Substitutions in a minibinder against ribosomal protein bS6

An arginine projected from a β-strand of the target into the binding site, where helix, strand and loop residues of the binder met around it. The target was the small ribosomal subunit protein bS6 from the Microgenomates group, and the starting design was a 91-residue minibinder. Nothing here was measured; every structure and outcome was computed.

Target sequence: MINTFPFVMIITMRSYELTLILNAGLDKSSQEKVLTKIKKIIDDSGGKMGKVEEWGKRQLSYPIKKQKEGVYLLLTLELEGKEAKKIEEKLKLEESVLRHLLIRKE

Starting design: GKKKKKERYIFIIVSAGGRELIMRMPPNASADEIAKYLVAVAMLIDLLPEEGEVTITAVEKEAEPIDEDEPDVIINADEEDLEYFKKKLSQ

The two are predicted to dock like this:
């Protein structure tokens, strides 16, 4: 007699949009380095970075850290829902990222 | 699946430039919570094309309680950002 106790692991993958505002003073090379760091953060969390939209430098609706402009990037992501807060914690460490907005697309 | 008791929320749907932000606001949301979402709205407005429009819709709906481990919206607004919008709310 063997009682079977199946192990059920539910992994919930969610689609997200990540909007970033980078320091307006970054040159293109530095912007690409930030994007590479963000890709690594997402990959390390078991997520997947999708399309990247570069919107360029734009005027801000209100100043952030005394800057009136910022460089906008929009990324699509897929990741486990529980990983979103960990992503946020790591993004807060990036000094060149003035703002991040992570929106669950469901 | 299993169900938790549902709670009443006000769903605020902001559509701008082909993008959509959906926020769930409890009936007694704090000024801090509201200010945080206004920061997010400002970011969506910054992405509008010059001829773009913003649509804001509010719908009352019951839903499963918010899961703090899987929030719908995450933004790194600081105290200065929150105070900026909290002043606007009190005017």
């Amino acid at each position: 007699m063997i009682n079977t106790f199946p192990f059920v692991m539910i992994i919930t993958m969610r689609s997200y949009e990540l909007t970033l505002i980078l320091n307006a003073g970054l040159d293109k090379s530095s912007q690409e380095k930030v994007l590479t760091k963000i890709k690594k953060i997402i990959d390390d969390s078991g997520g997947k970075m999708g399309k990247v939209e570069e919107w360029g430098k734009r005027q801000l609706s209100y100043p952030i850290k005394k800057q009136k402009e910022g460089v906008y990037l929009l990324l699509t992501l897929e990741l486990e829902g529980k990983e979103a807060k960990k992503i946020e914690e790591k993004l807060k460490l990036e000094e060149s990222v003035l703002r991040h907005l992570l929106i669950r697309k469901e | 699946g299993k169900k938790k008791k549902k709670e009443r929320y006000i769903f605020i749907i902001v559509s701008a430039g082909g993008r959509e932000l959906i926020m769930r606001m409890p009936p007694n949301a704090s000024a801090d919570e509201i200010a945080k979402y206004l920061v997010a709205v400002a970011m969506l407005i910054d992405l509008l094309p010059e001829e773009g429009e913003v649509t804001i819709t509010a719908v009352e709906k019951e839903a499963e309680p918010i899961d703090e481990d899987e929030p719908d919206v995450i933004i790194n607004a600081d105290e200065e950002d929150l105070e900026y919008f909290k002043k606007k709310l009190s005017q």

In the starting model, the binder's first helix lay across the target's sheet, its fourth strand paired with the target strand carrying Leu102, and its second helix rested against target Tyr62. Each variant was made from the best design so far, called the incumbent, and compared with it.

Variant 1. The substitutions P71Y and F85Y gave a binder predicted to be looser than the incumbent. Binder Pro71, in a loop, had rested against target Lys85, and binder Phe85, in the second helix, against target Tyr62. The variant could not be placed reliably on the target, so its contacts were unknown. Losing the rigid proline or adding a hydroxyl to a packed ring could have been responsible. Neither substitution was kept.

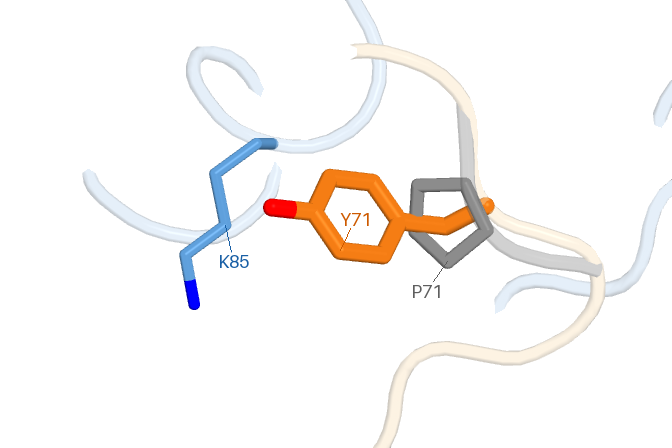
P71Y beside target Lys85, with the old side chain in gray, the new one in orange and the target residue in blue. Throughout, dashed lines are the polar contacts of just the one model drawn; a bond that most other predictions lack is treated as absent in the text.

Variant 2. The I75V substitution left predicted affinity about the same and was not adopted. In the binder's fourth strand, valine touched target Arg99 and Leu101 as isoleucine had, although binder Asn76 lost a hydrogen bond to Arg99. Both side chains are hydrophobic, β-branched and suited to strands, which probably explained the tolerance.

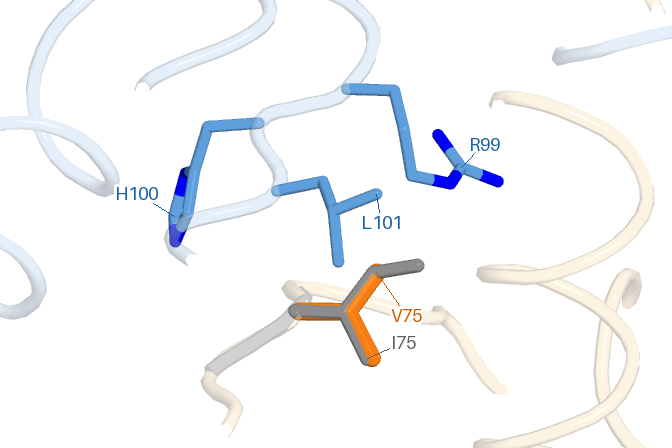
I75V with target Arg99, His100 and Leu101.

Variant 3. With K4R in place, the target was predicted to be engaged about as well as by the incumbent, which was retained. Neither lysine nor arginine at this loop position near the binder's N terminus made lasting contact with the target, and the exchange preserved the positive charge.

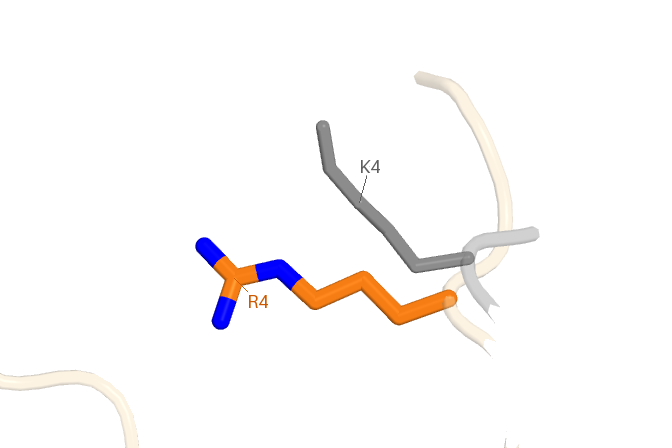
K4R, with no target residue near enough to be drawn.

Variant 4. Here A77D lowered predicted binding and was discarded. This binder loop position only grazed target Arg99, whether it held alanine or aspartate, so the new charge found no salt bridge. The backbone of binder Glu20 gained a hydrogen bond to target Lys105, but binder Asn76 and Asp81 lost theirs to target Arg99 and Tyr62, respectively. Since variant 2 had shed the Asn76 bond without evident cost, the Asp81 bond or the unpaired carboxylate seemed the likelier cause.

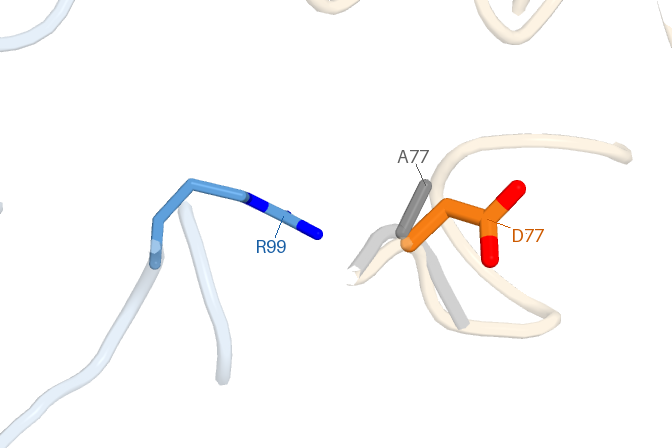
A77D beside target Arg99.

Variant 5. The E68Q binder was predicted to be on par with the incumbent and did not replace it. Binder Glu68, in a loop, had hydrogen-bonded to target Lys85 through its backbone, and glutamine did the same. The side-chain charge apparently contributed little, even near a lysine.

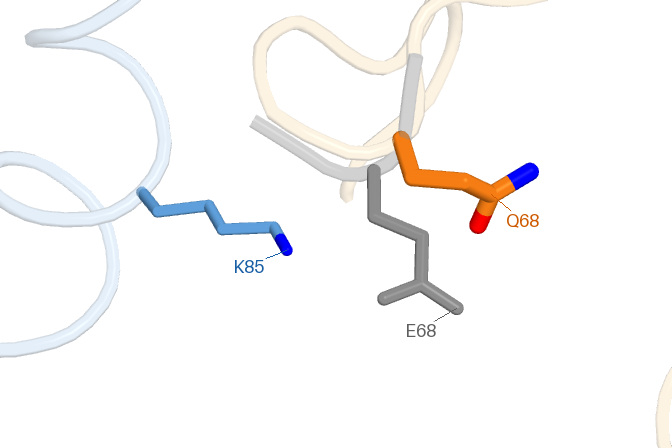
E68Q beside target Lys85.

Variant 6. The V39W and D72W substitutions severely compromised predicted affinity and were rejected. Binder Val39, in the first helix, had leaned on target Arg99. Binder Asp72, in a loop, had held target Arg104 by a salt bridge and a hydrogen bond between backbones. No dependable model of the complex emerged. Either bulky indole might have crowded the interface, and one also replaced a paired charge, but these effects could not be separated.

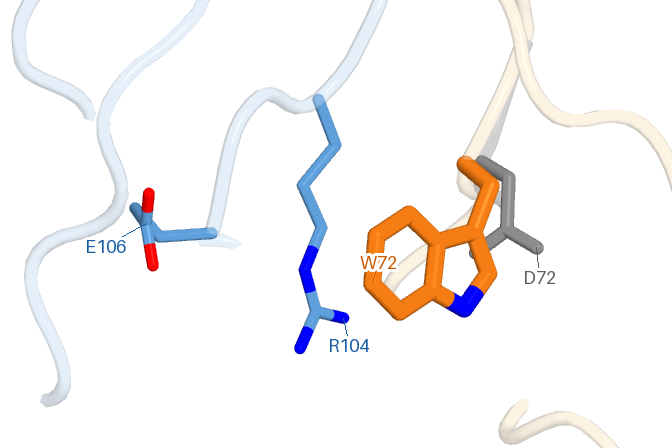
D72W with target Arg104 and Glu106.

Variant 7. With L48W and I75D in place, the target was predicted to be engaged far worse than by the incumbent, and both were dropped. Binder Leu48, in the first helix, had merely brushed target Arg58, whereas binder Ile75 had lain against target Arg99 and Leu101. The variant's binding position was uncertain. Burying a carboxylate against leucine was a plausible penalty, consistent with the tolerance of valine, although the tryptophan could not be excluded.

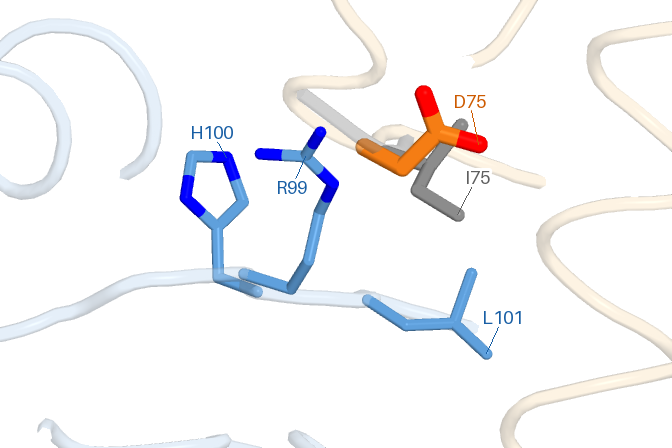
I75D with target Arg99, His100 and Leu101.

Variant 8. Here D72N lowered predicted binding, and the incumbent stood. Asparagine in this binder loop preserved the backbone hydrogen bond with target Arg104 but lost the salt bridge. Because the two side chains are nearly identical in size, the comparison suggested that the negative charge itself was useful.

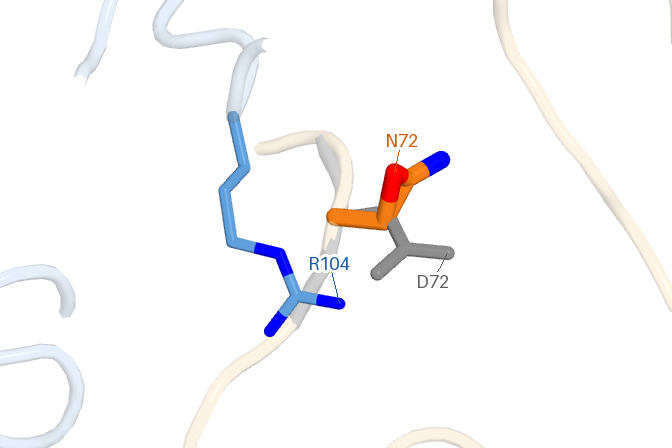
D72N beside target Arg104.

Variant 9. The Y84F binder was expected to hold the target about as tightly as the incumbent and was not carried forward. In the binder's second helix, either aromatic ring sat against target Tyr62. The ring evidently supplied the contact, and the hydroxyl appeared dispensable.

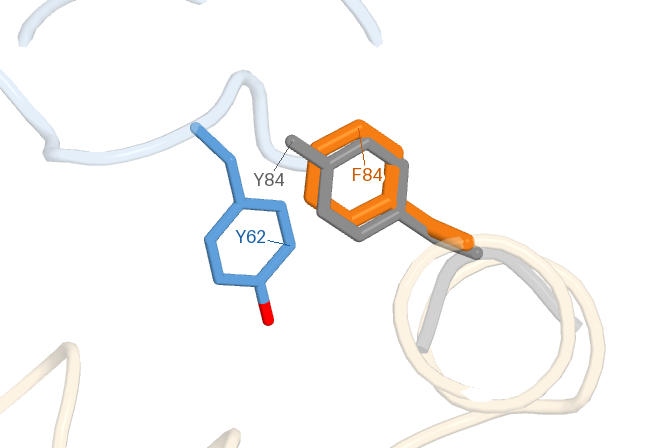
Y84F beside target Tyr62.

Variant 10. The M43Y substitution boosted predicted affinity, and this variant became the incumbent. Binder Met43, in the first helix, had nestled among target Thr19, Ile21, Arg99 and Leu101. Tyrosine gave up Thr19, kept the others, reached target Tyr62 and hydrogen-bonded to Arg99. That arginine also changed partners, gaining a salt bridge with binder Asp78 while losing its packing with binder Ile75 and its hydrogen bonds with binder Asn76. Tyrosine probably suited the site because its ring could cover hydrophobic side chains while its hydroxyl met the arginine.

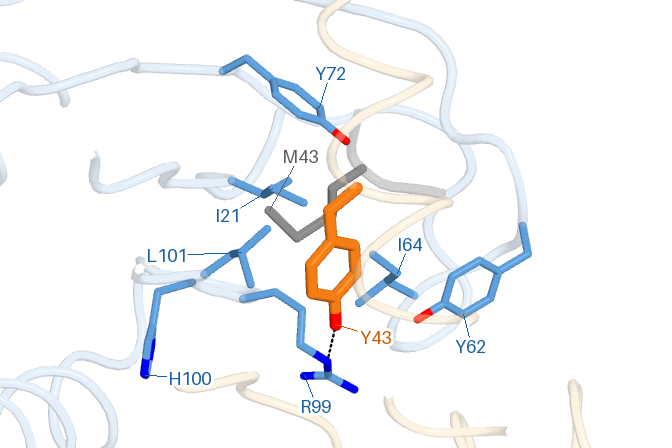
M43Y among target Ile21, Tyr62, Ile64, Tyr72, Arg99, His100 and Leu101.

Variant 11. With E20Y and P71E in place, predicted engagement of the target was far worse, and neither was kept. Binder Glu20, in the second strand, had made no persistent target contact, while binder Pro71 had touched target Lys85. No reliable arrangement of the complex was found, so there was no evidence that the new glutamate paired with that lysine. As in variant 1, losing proline might have loosened the loop, but a second substitution again clouded the interpretation.

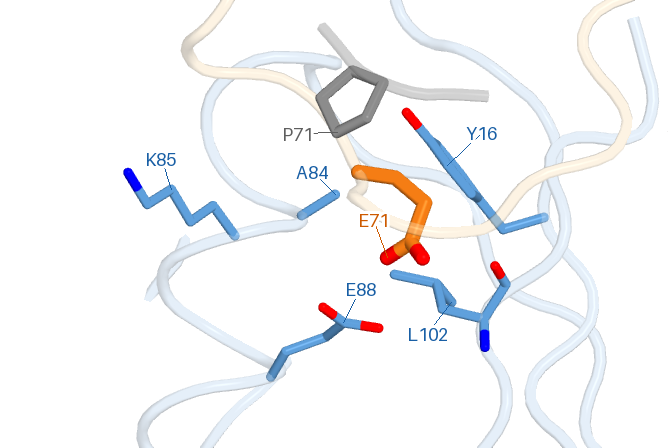
P71E with target Tyr16, Ala84, Lys85, Glu88 and Leu102.

Variant 12. Here L21Q raised predicted binding and joined M43Y in a new incumbent. Binder Leu21, in the second strand, had contacted target Ile103. Glutamine kept that contact and added a hydrogen bond to target Glu17. Elsewhere, the backbone of binder Tyr43 gained a hydrogen bond to target Tyr72, and binder Leu47 lost contact with target Thr19. The site seemed to favor a side chain with both a nonpolar stem for the isoleucine and a polar tip for the glutamate.

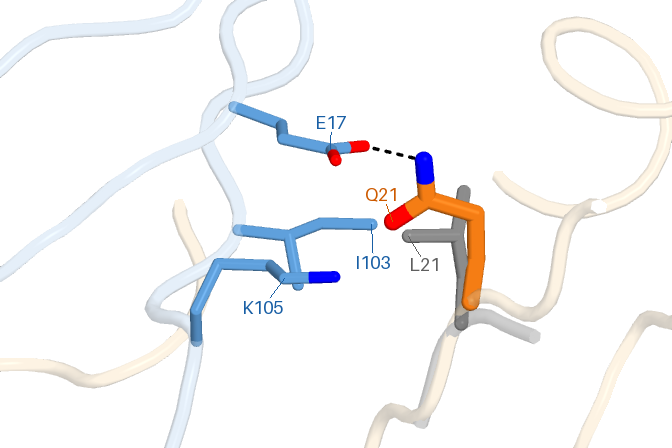
L21Q with target Glu17, Ile103 and Lys105.

Variant 13. The substitutions A31L and P49K gave a binder predicted to be tighter than the incumbent, and both were carried forward. They lay in the binder's first helix, where position 31 had no stable target contact before or after. Pro49 had only skimmed target Trp55 and Arg58, whereas lysine hydrogen-bonded to the backbone of target Gln59. A backbone hydrogen bond to Arg58 shifted from binder Leu48 to Leu47. Binder Leu48 and Glu50 settled against target Trp55 and Arg58, respectively, while binder Arg19 left target Leu74. Removing a proline may have let the helix fit more closely, though a contribution from A31L remained possible.

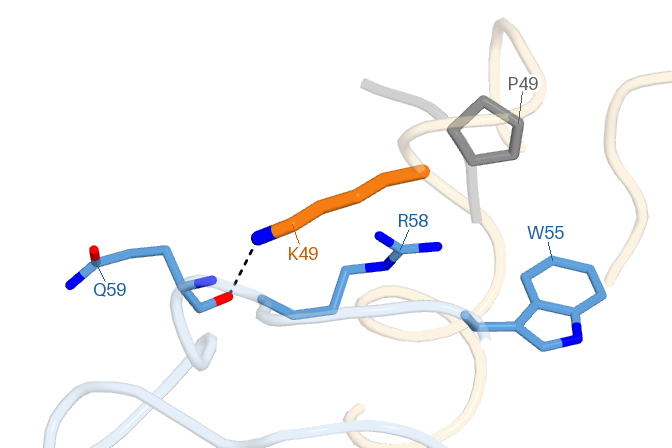
P49K with target Trp55, Arg58 and Gln59.

Variant 14. The N76I and D78P substitutions greatly compromised predicted affinity and were discarded. In the loop after the binder's fourth strand, Asn76 had touched target Arg99 and His100 and bonded to the His100 backbone through both its own backbone and its side chain. Isoleucine lay against target Glu88, Lys92 and His100 without those bonds. Proline at binder position 78 replaced the salt bridge to Arg99 with simple packing. Binder Tyr43 also lost target Leu101, while binder Val73 gained target Ile103 and binder Asp72 traded packing for a salt bridge with target Arg104. The lost polar bonds probably outweighed the gains, but neither substitution was tested alone.

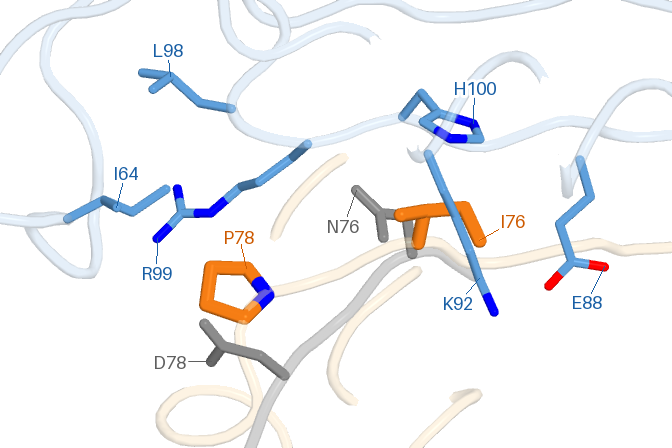
N76I and D78P with target Ile64, Glu88, Lys92, Leu98, Arg99 and His100.

Variant 15. With Y43M and E50K in place, the target was predicted to be engaged worse than by the incumbent, which was retained. Methionine, restored to the binder's first helix, contacted target Thr19, Ile21, Arg99, His100 and Leu101 and kept the backbone bond to target Tyr72, but lacked tyrosine's hydrogen bond to Arg99. Further along that helix, Lys50 lay against target Arg58 as glutamate had, now bringing like charges together. Either change was a chemically reasonable source of the loss.

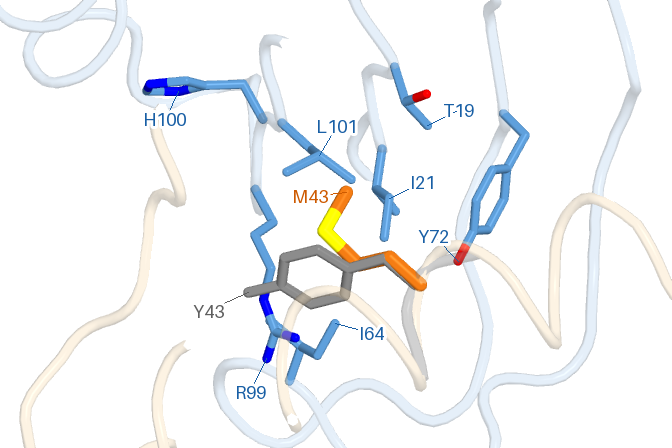
Y43M among target Thr19, Ile21, Ile64, Tyr72, Arg99, His100 and Leu101.

Variant 16. Here E50K alone kept predicted binding roughly steady and was not adopted. Binder Lys50 again preserved the packing against target Arg58, and the neighboring positive charges seemed to cost little. The loss in variant 15 therefore most likely came from Y43M, in agreement with variant 10.

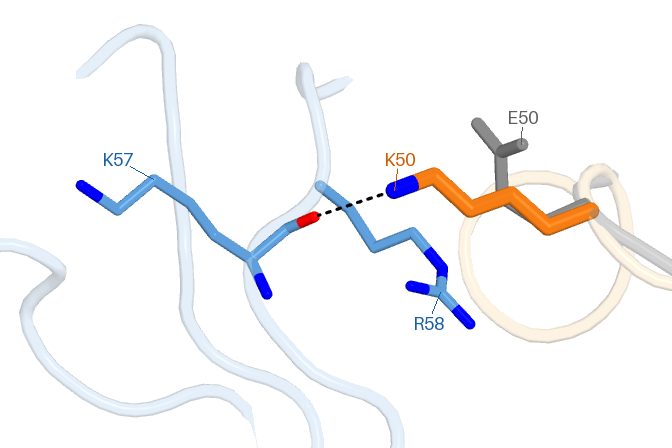
E50K with target Lys57 and Arg58.

The best design overall was variant 13, which carried L21Q, A31L, M43Y and P49K. It was predicted to bind far better than the starting design, and its interface was modelled with confidence.

Final design: GKKKKKERYIFIIVSAGGREQIMRMPPNASLDEIAKYLVAVAYLIDLLKEEGEVTITAVEKEAEPIDEDEPDVIINADEEDLEYFKKKLSQ

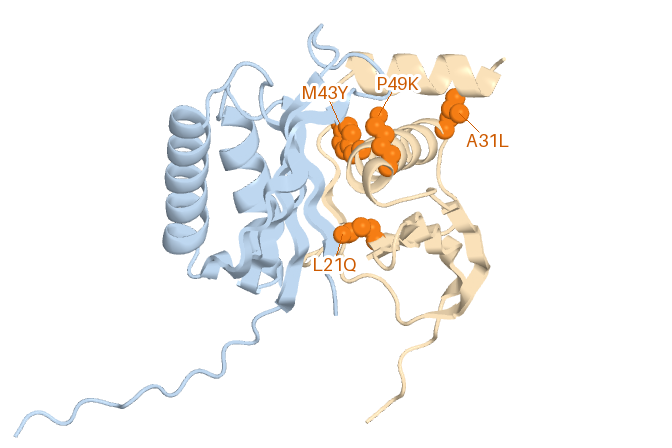
The whole final complex, with the target in pale blue, the binder in pale orange and the side chains that differ from the start as orange spheres.

Against this target, the predictions favored side chains that combined packing with a hydrogen bond. The clearest were tyrosine at binder position 43, covering target Ile21 and Leu101 while bonding to Arg99, and glutamine at position 21, spanning target Ile103 and Glu17. Lysine at 49, reaching the backbone of target Gln59, was favored in company with leucine at 31. Binder Asp46 and Leu47, never varied, held the first helix against target residues including Trp55, Arg58, Ser61 and Tyr72.

Along the binder's fourth strand and its flanking loops, positions 72, 74 and 76 paired with the backbone of target Arg104, Leu102 and His100. The predictions preferred aspartate to asparagine at 72 and accepted isoleucine or valine at 75. Binder Asp78 and Asp81 complemented target Arg99, and aromatic rings at 84 and 85 met target Tyr62. Charge mattered little in the substitutions tried at 50 and 68.

The predictions disfavored aspartate at binder position 77. On the weaker evidence of paired substitutions, they also argued against replacing Pro71, placing tryptophan at 39 or 72, putting a charge at 75, and removing the polar side chains at 76 and 78.